# Reading a minibinder interface on a DUF4830 protein

A binder that buries greasy side chains must also compensate the polar groups that lose their water nearby. That was the problem at this site on a DUF4830 domain-containing protein from Bacillales, where leucine, methionine and aromatic rings lay beside charged residues and a loop rich in glycine, threonine and aspartate.

Target sequence: MNTLKYLLILFLLSLSIGCTGETKTTSEQSISRSYLEEKGYRISSKDGQVESYELTEQKLSVLPYMMYWGLQRVNPSDYIGKTIHIQKFTVTNHPLSKDKVDVFVYLADGQPIGGTSFPYGDTTDGGYWSIEGKNLEDIQGMSYQEWRKSWTEKYKSTSPDEA

Starting 66-residue minibinder: NKLKKLKKLILEFKKSNDLDIDDEDFDSLIDLAEKGDEKSLEQVRQALGFLRGYQRYIRRKKKKKK

All structures and changes in binding described here were predicted by computation, and none was measured. Each step made one or two swaps in the incumbent, the best binder so far, and was judged against it.

## Step 1: R45T

R45, in the binder's third helix, formed a salt bridge with target D122 and rested against T123. Threonine here was computed to be unfavorable. It touched only target T124, and was probably too short, as well as uncharged, to take over arginine's role.

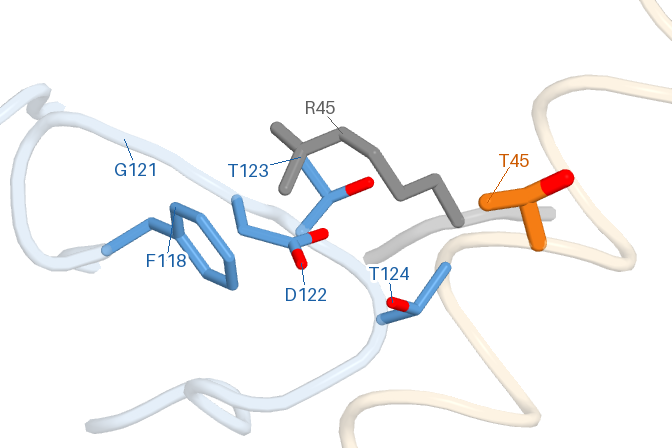
R45T near target D122, T123 and T124, with the old side chain gray, the new one orange and target residues blue. Each close-up shows one of several predicted models, with close polar atoms joined by dashes; only those that persist from model to model count as bonds in the text.

## Step 2: Q46N and Y54W

In the same helix, Q46 packed against and hydrogen-bonded to target Y128, while Y54 lay on target Y144. The pair of swaps underperformed in silico. No reliable pose emerged, so neither the shorter amide nor the larger ring could be singled out.

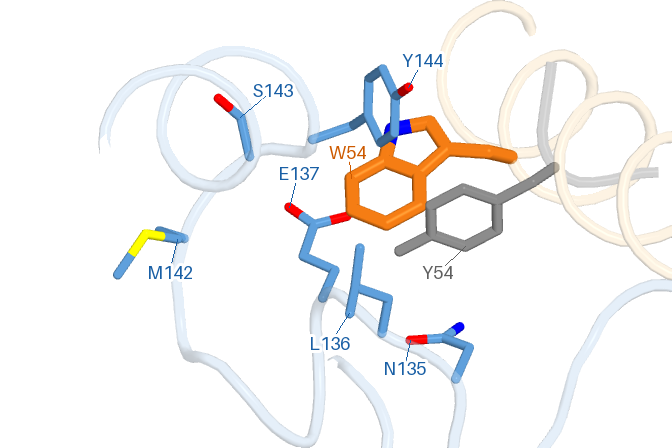
Y54W beside target L136, E137 and Y144.

## Step 3: L19F

L19, in the loop after the binder's first helix, leaned on target Y144 and hydrogen-bonded to it through the backbone. Phenylalanine outperformed leucine in silico and was carried forward. The backbone bond moved to target Q145, while binder D25 gained a hydrogen bond to Y144 and, with binder D22, packed against target R148. The benefit may have come from this resettling more than from the ring itself.

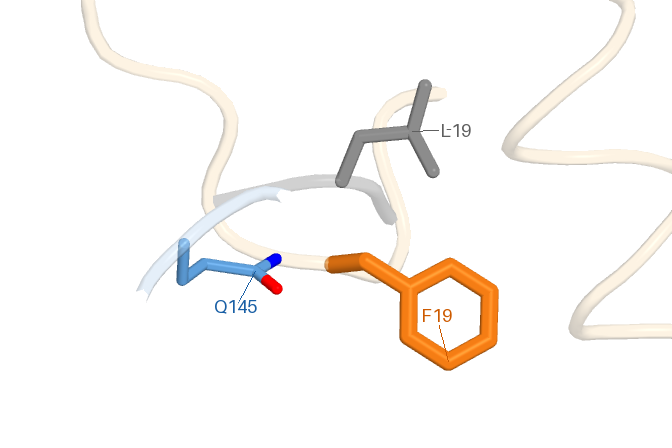
L19F near target Q145, with the old binder laid onto the new pose.

## Step 4: A47K

The small third-helix residue A47 sat against target M67. Lysine was computed to be strongly unfavorable, and the complex could not be placed with confidence. A long, charged side chain plausibly did not fit where a methyl group had met a nonpolar surface.

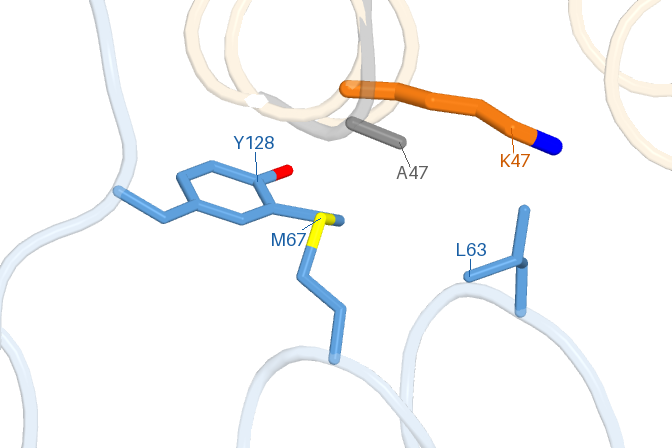
A47K beside target L63, M67 and Y128.

## Step 5: R45N and R56Q

In this incumbent, R45 only grazed target D122 through T124, whereas R56, further along the helix, packed on target D125 and held it by a salt bridge and a bond to its backbone. The double swap underperformed badly in silico. Both amides barely reached the target. Removing positive charge beside an acidic loop was a likely cost, though the swaps' shares could not be separated.

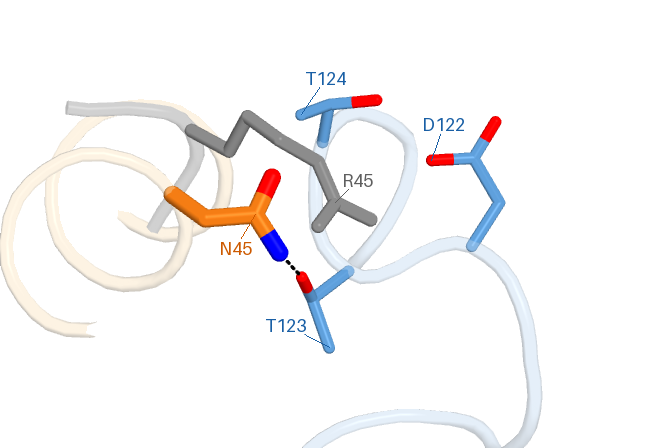
R45N near target D122, T123 and T124.

## Step 6: Y57K

Y57, late in the third helix, rested on target E137. Lysine was computed to be roughly neutral, and the incumbent stayed. It only brushed target N135 and E137: putting a positive charge near a carboxylate did not guarantee a salt bridge.

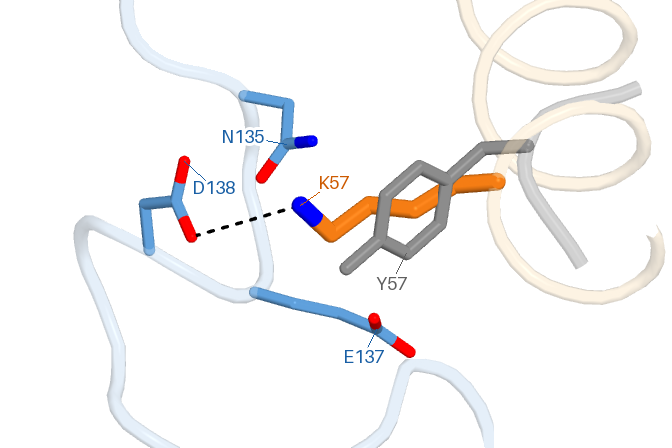
Y57K near target N135, E137 and D138.

## Step 7: R45Y and F50W

R45 lightly touched the target's acidic loop, and F50, in the middle of the third helix, nestled among target M67, Y128, L136 and Y144. Together the swaps were computed to be highly unfavorable. Tyrosine lay on target T124, tryptophan traded L136 for L63, and binder D22 lost its salt bridge to target R148. Extra bulk may have shifted the binder, but either swap could have been responsible.

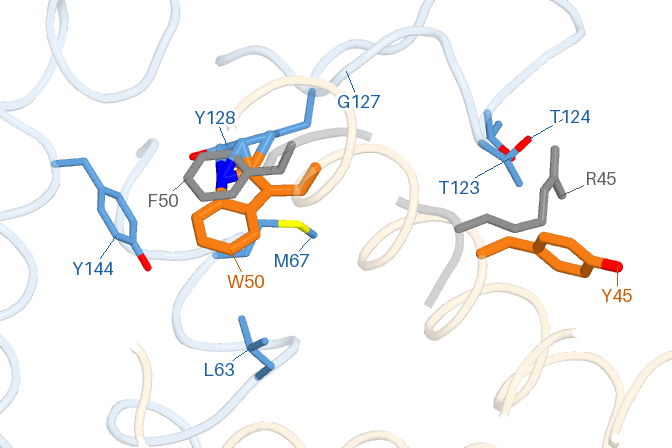
F50W and R45Y among target L63, M67, T124, Y128 and Y144.

## Step 8: E24H

E24, in the binder's second helix, was only loosely in touch with target R148 and K156. Histidine underperformed by a wide margin in silico. It found no lasting partner, and binder D22 and D25 no longer packed on R148. Charges attract at a distance, so the glutamate may have mattered more than its faint contacts suggested.

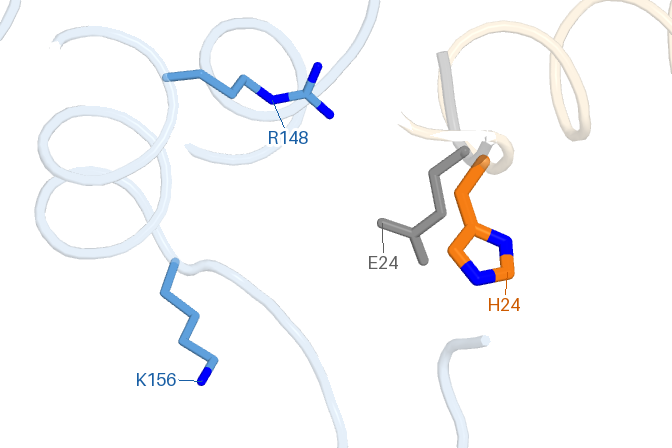
E24H near target R148 and K156.

## Step 9: L32R

Also in the second helix, L32 packed against target P64. The computed effect of arginine was strongly unfavorable. No trustworthy pose was found, although a charged group would be expected to suit proline's hydrocarbon ring poorly.

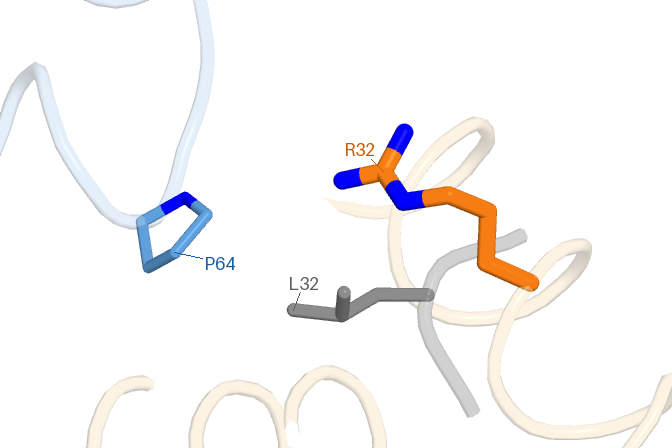
L32R beside target P64, with the variant laid onto the earlier design's pose.

## Step 10: F19I and K65Q

The loop residue F19 bonded to target Q145 through its backbone, and K65, at the end of the third helix, had no stable target contact. This pair outperformed the incumbent in silico and replaced it. I19 kept the backbone bond and Q65 remained unengaged, while binder I21 settled on target Y144 and binder K61 paired with target E137. These indirect gains might explain the result, but neither swap could be credited alone.

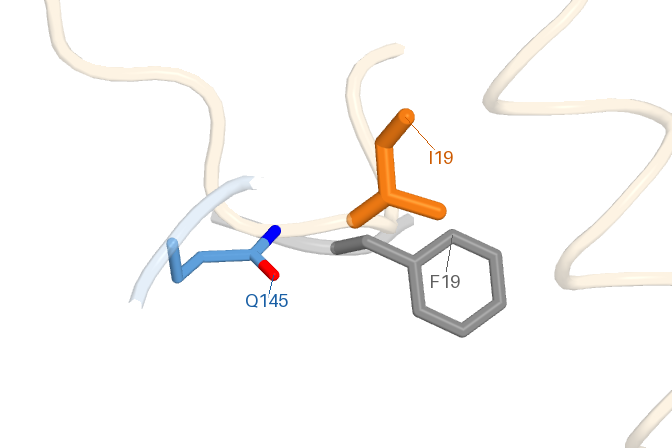
F19I next to target Q145.

## Step 11: F50I and R56Q

F50 still lay among target M67, Y128, L136 and Y144, and R56 hydrogen-bonded to the backbone of target D125. The combination was computed to be very unfavorable. Isoleucine kept M67 and Y128 and reached target Y68, but lost L136 and Y144; glutamine hardly met D125. Poorer filling of the pocket, the lost bond, or both could have been the cause.

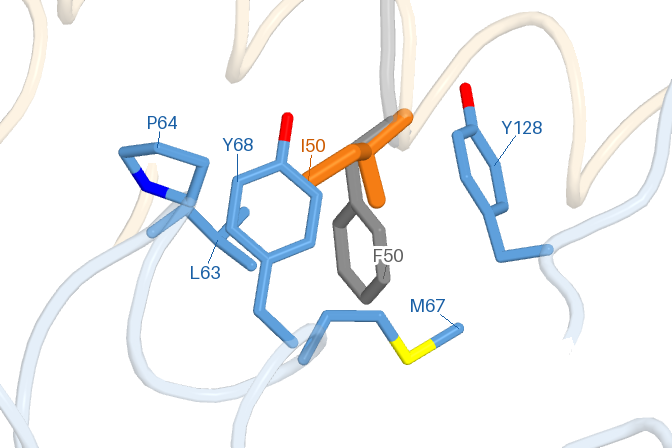
F50I among target M67, Y68 and Y128, with the old binder laid onto the new pose.

## Step 12: R45Y

By now R45 packed on target F118, D122 and T123, formed a salt bridge with D122, and bonded to the backbone of G121 and T123. Tyrosine, tried alone, underperformed severely in silico. It merely rested on target T124, and binder R52 lost its hydrogen bond to that residue. A rigid ring apparently could not replace a flexible, charged hydrogen-bond donor.

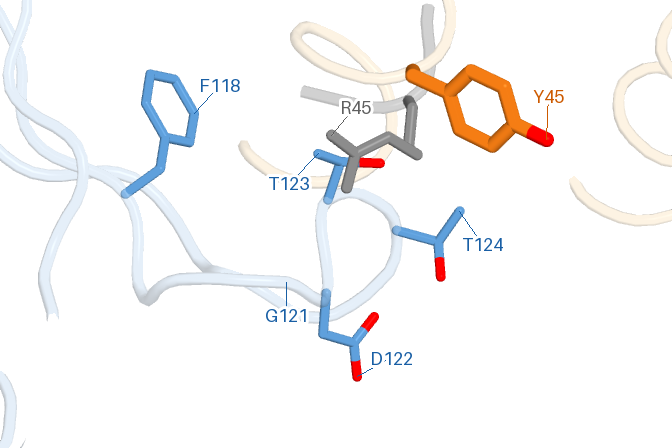
R45Y beside target F118 and the loop from G121 to T124.

## Step 13: D20Y

D20, in the binder's loop, made only glancing contact with target Q145. Tyrosine proved strongly unfavorable in the computation. It did pack on Q145, but binder I19 lost its bond there, I21 left target Y144, and E24 lost a salt bridge to target R148. The new contact seemed to come at its neighbors' expense.

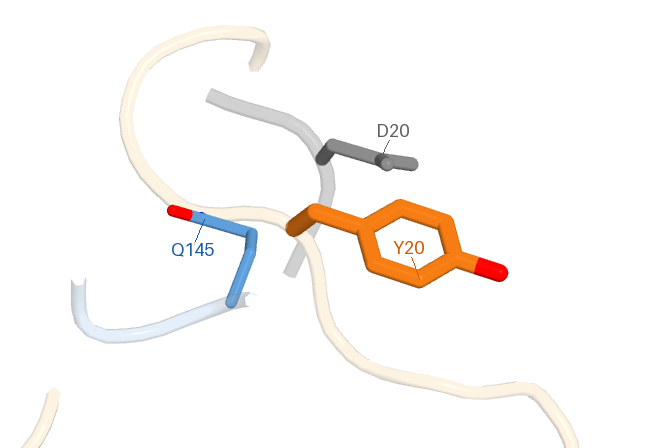
D20Y next to target Q145.

## Step 14: Y57H

Y57 now both packed on and hydrogen-bonded to target E137. Histidine underperformed in silico. It kept the hydrogen bond without the packing, yet lysine had earlier given up that packing at no clear cost, so the contacts left this result unexplained.

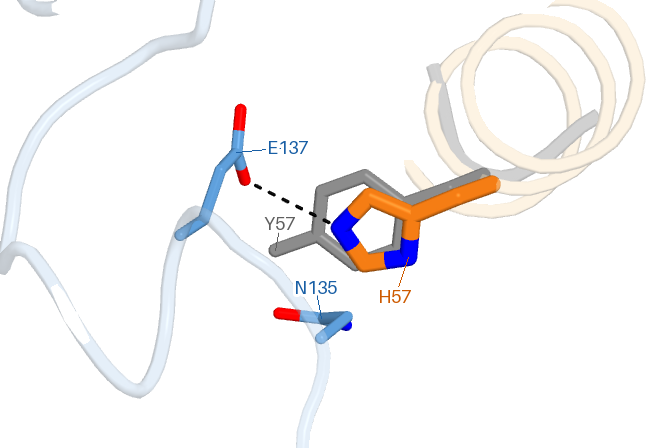
Y57H near target N135 and E137.

## Step 15: R45V

R45 still spanned target F118 and G121 through T123. Valine was computed to be sharply unfavorable. It scarcely reached target T123 and T124 and offered no side-chain hydrogen bonds. Like the other replacements here, it suggested a need for arginine's reach and polar tip.

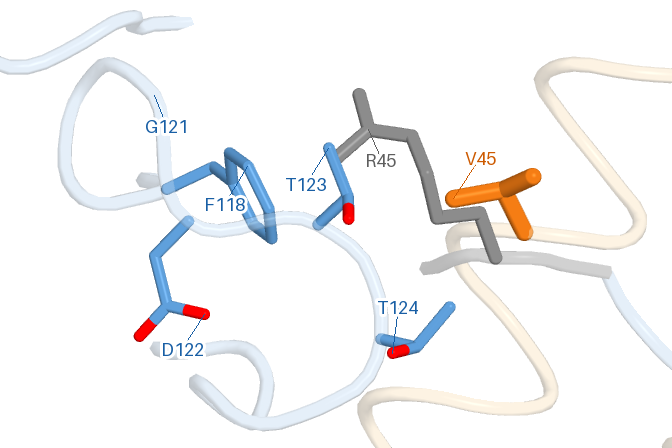
R45V beside target F118 and the loop from G121 to T124.

## Step 16: G49S

G49, in the third helix, made a backbone-to-backbone hydrogen bond with target G127. Serine was computed to be favorable, and this design became the incumbent. S49 kept that bond, added hydrogen bonds to the backbone of target G126 and G127, and packed on F118 and T124. Binder L9 and R52 also gained contacts with T124. A small hydroxyl group probably suited this exposed backbone, and serine is also somewhat kinder to a helix than glycine.

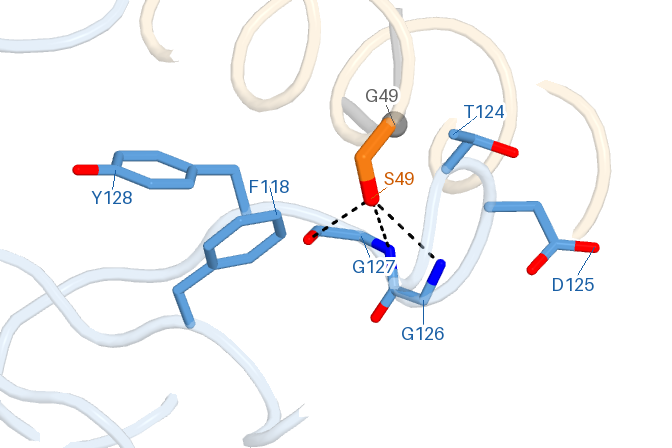
G49S among target F118, T124, G126 and G127.

## Step 17: D25S

D25, in the second helix, packed on target L63 and R148, hydrogen-bonded to Y144 and formed a salt bridge with R148. In silico, serine underperformed heavily. Only the L63 contact survived, and binder I19, I21 and L32 lost contacts too. The carboxylate had likely anchored this side of the interface.

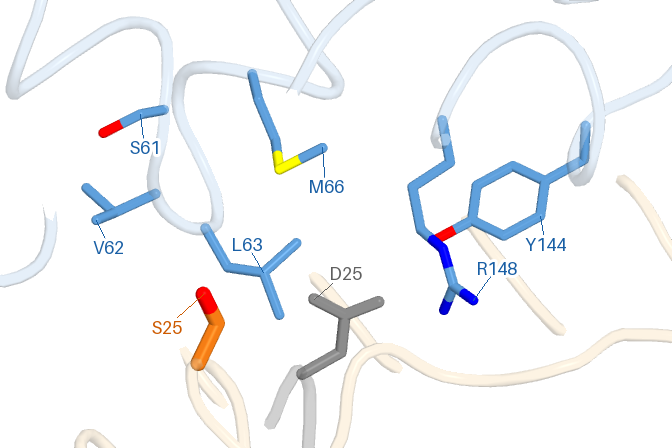
D25S among target L63, Y144 and R148.

## Step 18: Y54Q

Y54 lay against target E137 and Y144 and bonded to the backbone of Y144. Glutamine was computed to be unfavorable. It retained only the packing on Y144, and the binder's loop around D20 changed partners. Tyrosine's particular pairing of ring and hydroxyl probably fitted better.

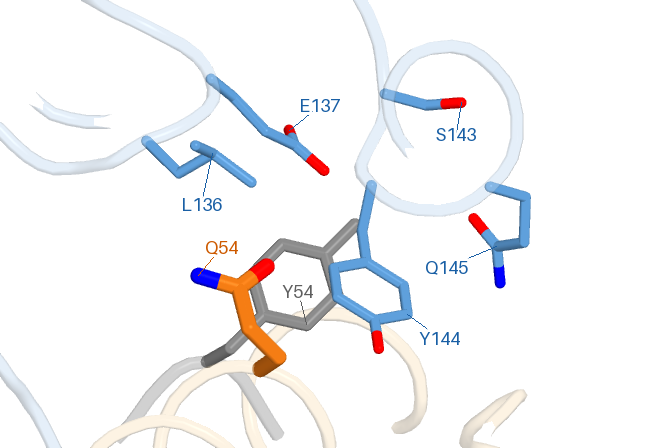
Y54Q near target E137 and Y144.

## Step 19: K61E

K61, near the end of the third helix, formed a salt bridge with target E137. Reversing its charge carried a large computed penalty. Glutamate held no target contact, and binder R45 lost part of its grip on the target's acidic loop. Attraction to E137 had presumably turned into repulsion.

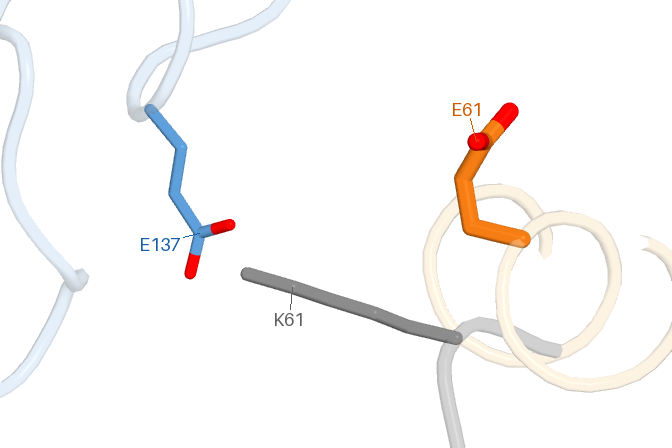
K61E near target E137.

## The resulting design

The best design came from step 16 and differed from the start by L19I, G49S and K65Q. It far outperformed the start in silico, with a confidently predicted interface.

Final sequence: NKLKKLKKLILEFKKSNDIDIDDEDFDSLIDLAEKGDEKSLEQVRQALSFLRGYQRYIRRKKKKQK

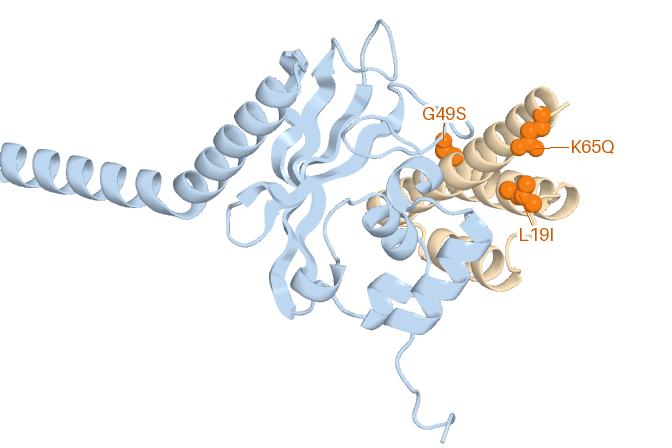
The final complex, with the target pale blue, the binder pale orange and side chains that differ from the start as orange spheres.

## What this target wants from a binder

At the target's acidic loop, the predictions favored arginine at binder position 45 and a small hydroxyl at 49, both bonding to exposed backbone. Binder R52 and R56 also engaged this loop, but neither was tested alone.

Around target P64 and M67, they favored nonpolar side chains: leucine at binder position 32 and alanine at 47. Binder F50 filled the adjoining pocket, although its replacements were tried only alongside other swaps. Tyrosine was preferred at 54, against target Y144. Position 19 bonded through its backbone, and position 57 tolerated lysine better than histidine.

At the edges, the predictions favored complementary charge, with binder E24 and D25 near target R148 and binder K61 opposite target E137. They argued against removing or reversing those charges, placing long charged residues on the nonpolar patch, or putting a bulky ring at binder position 20.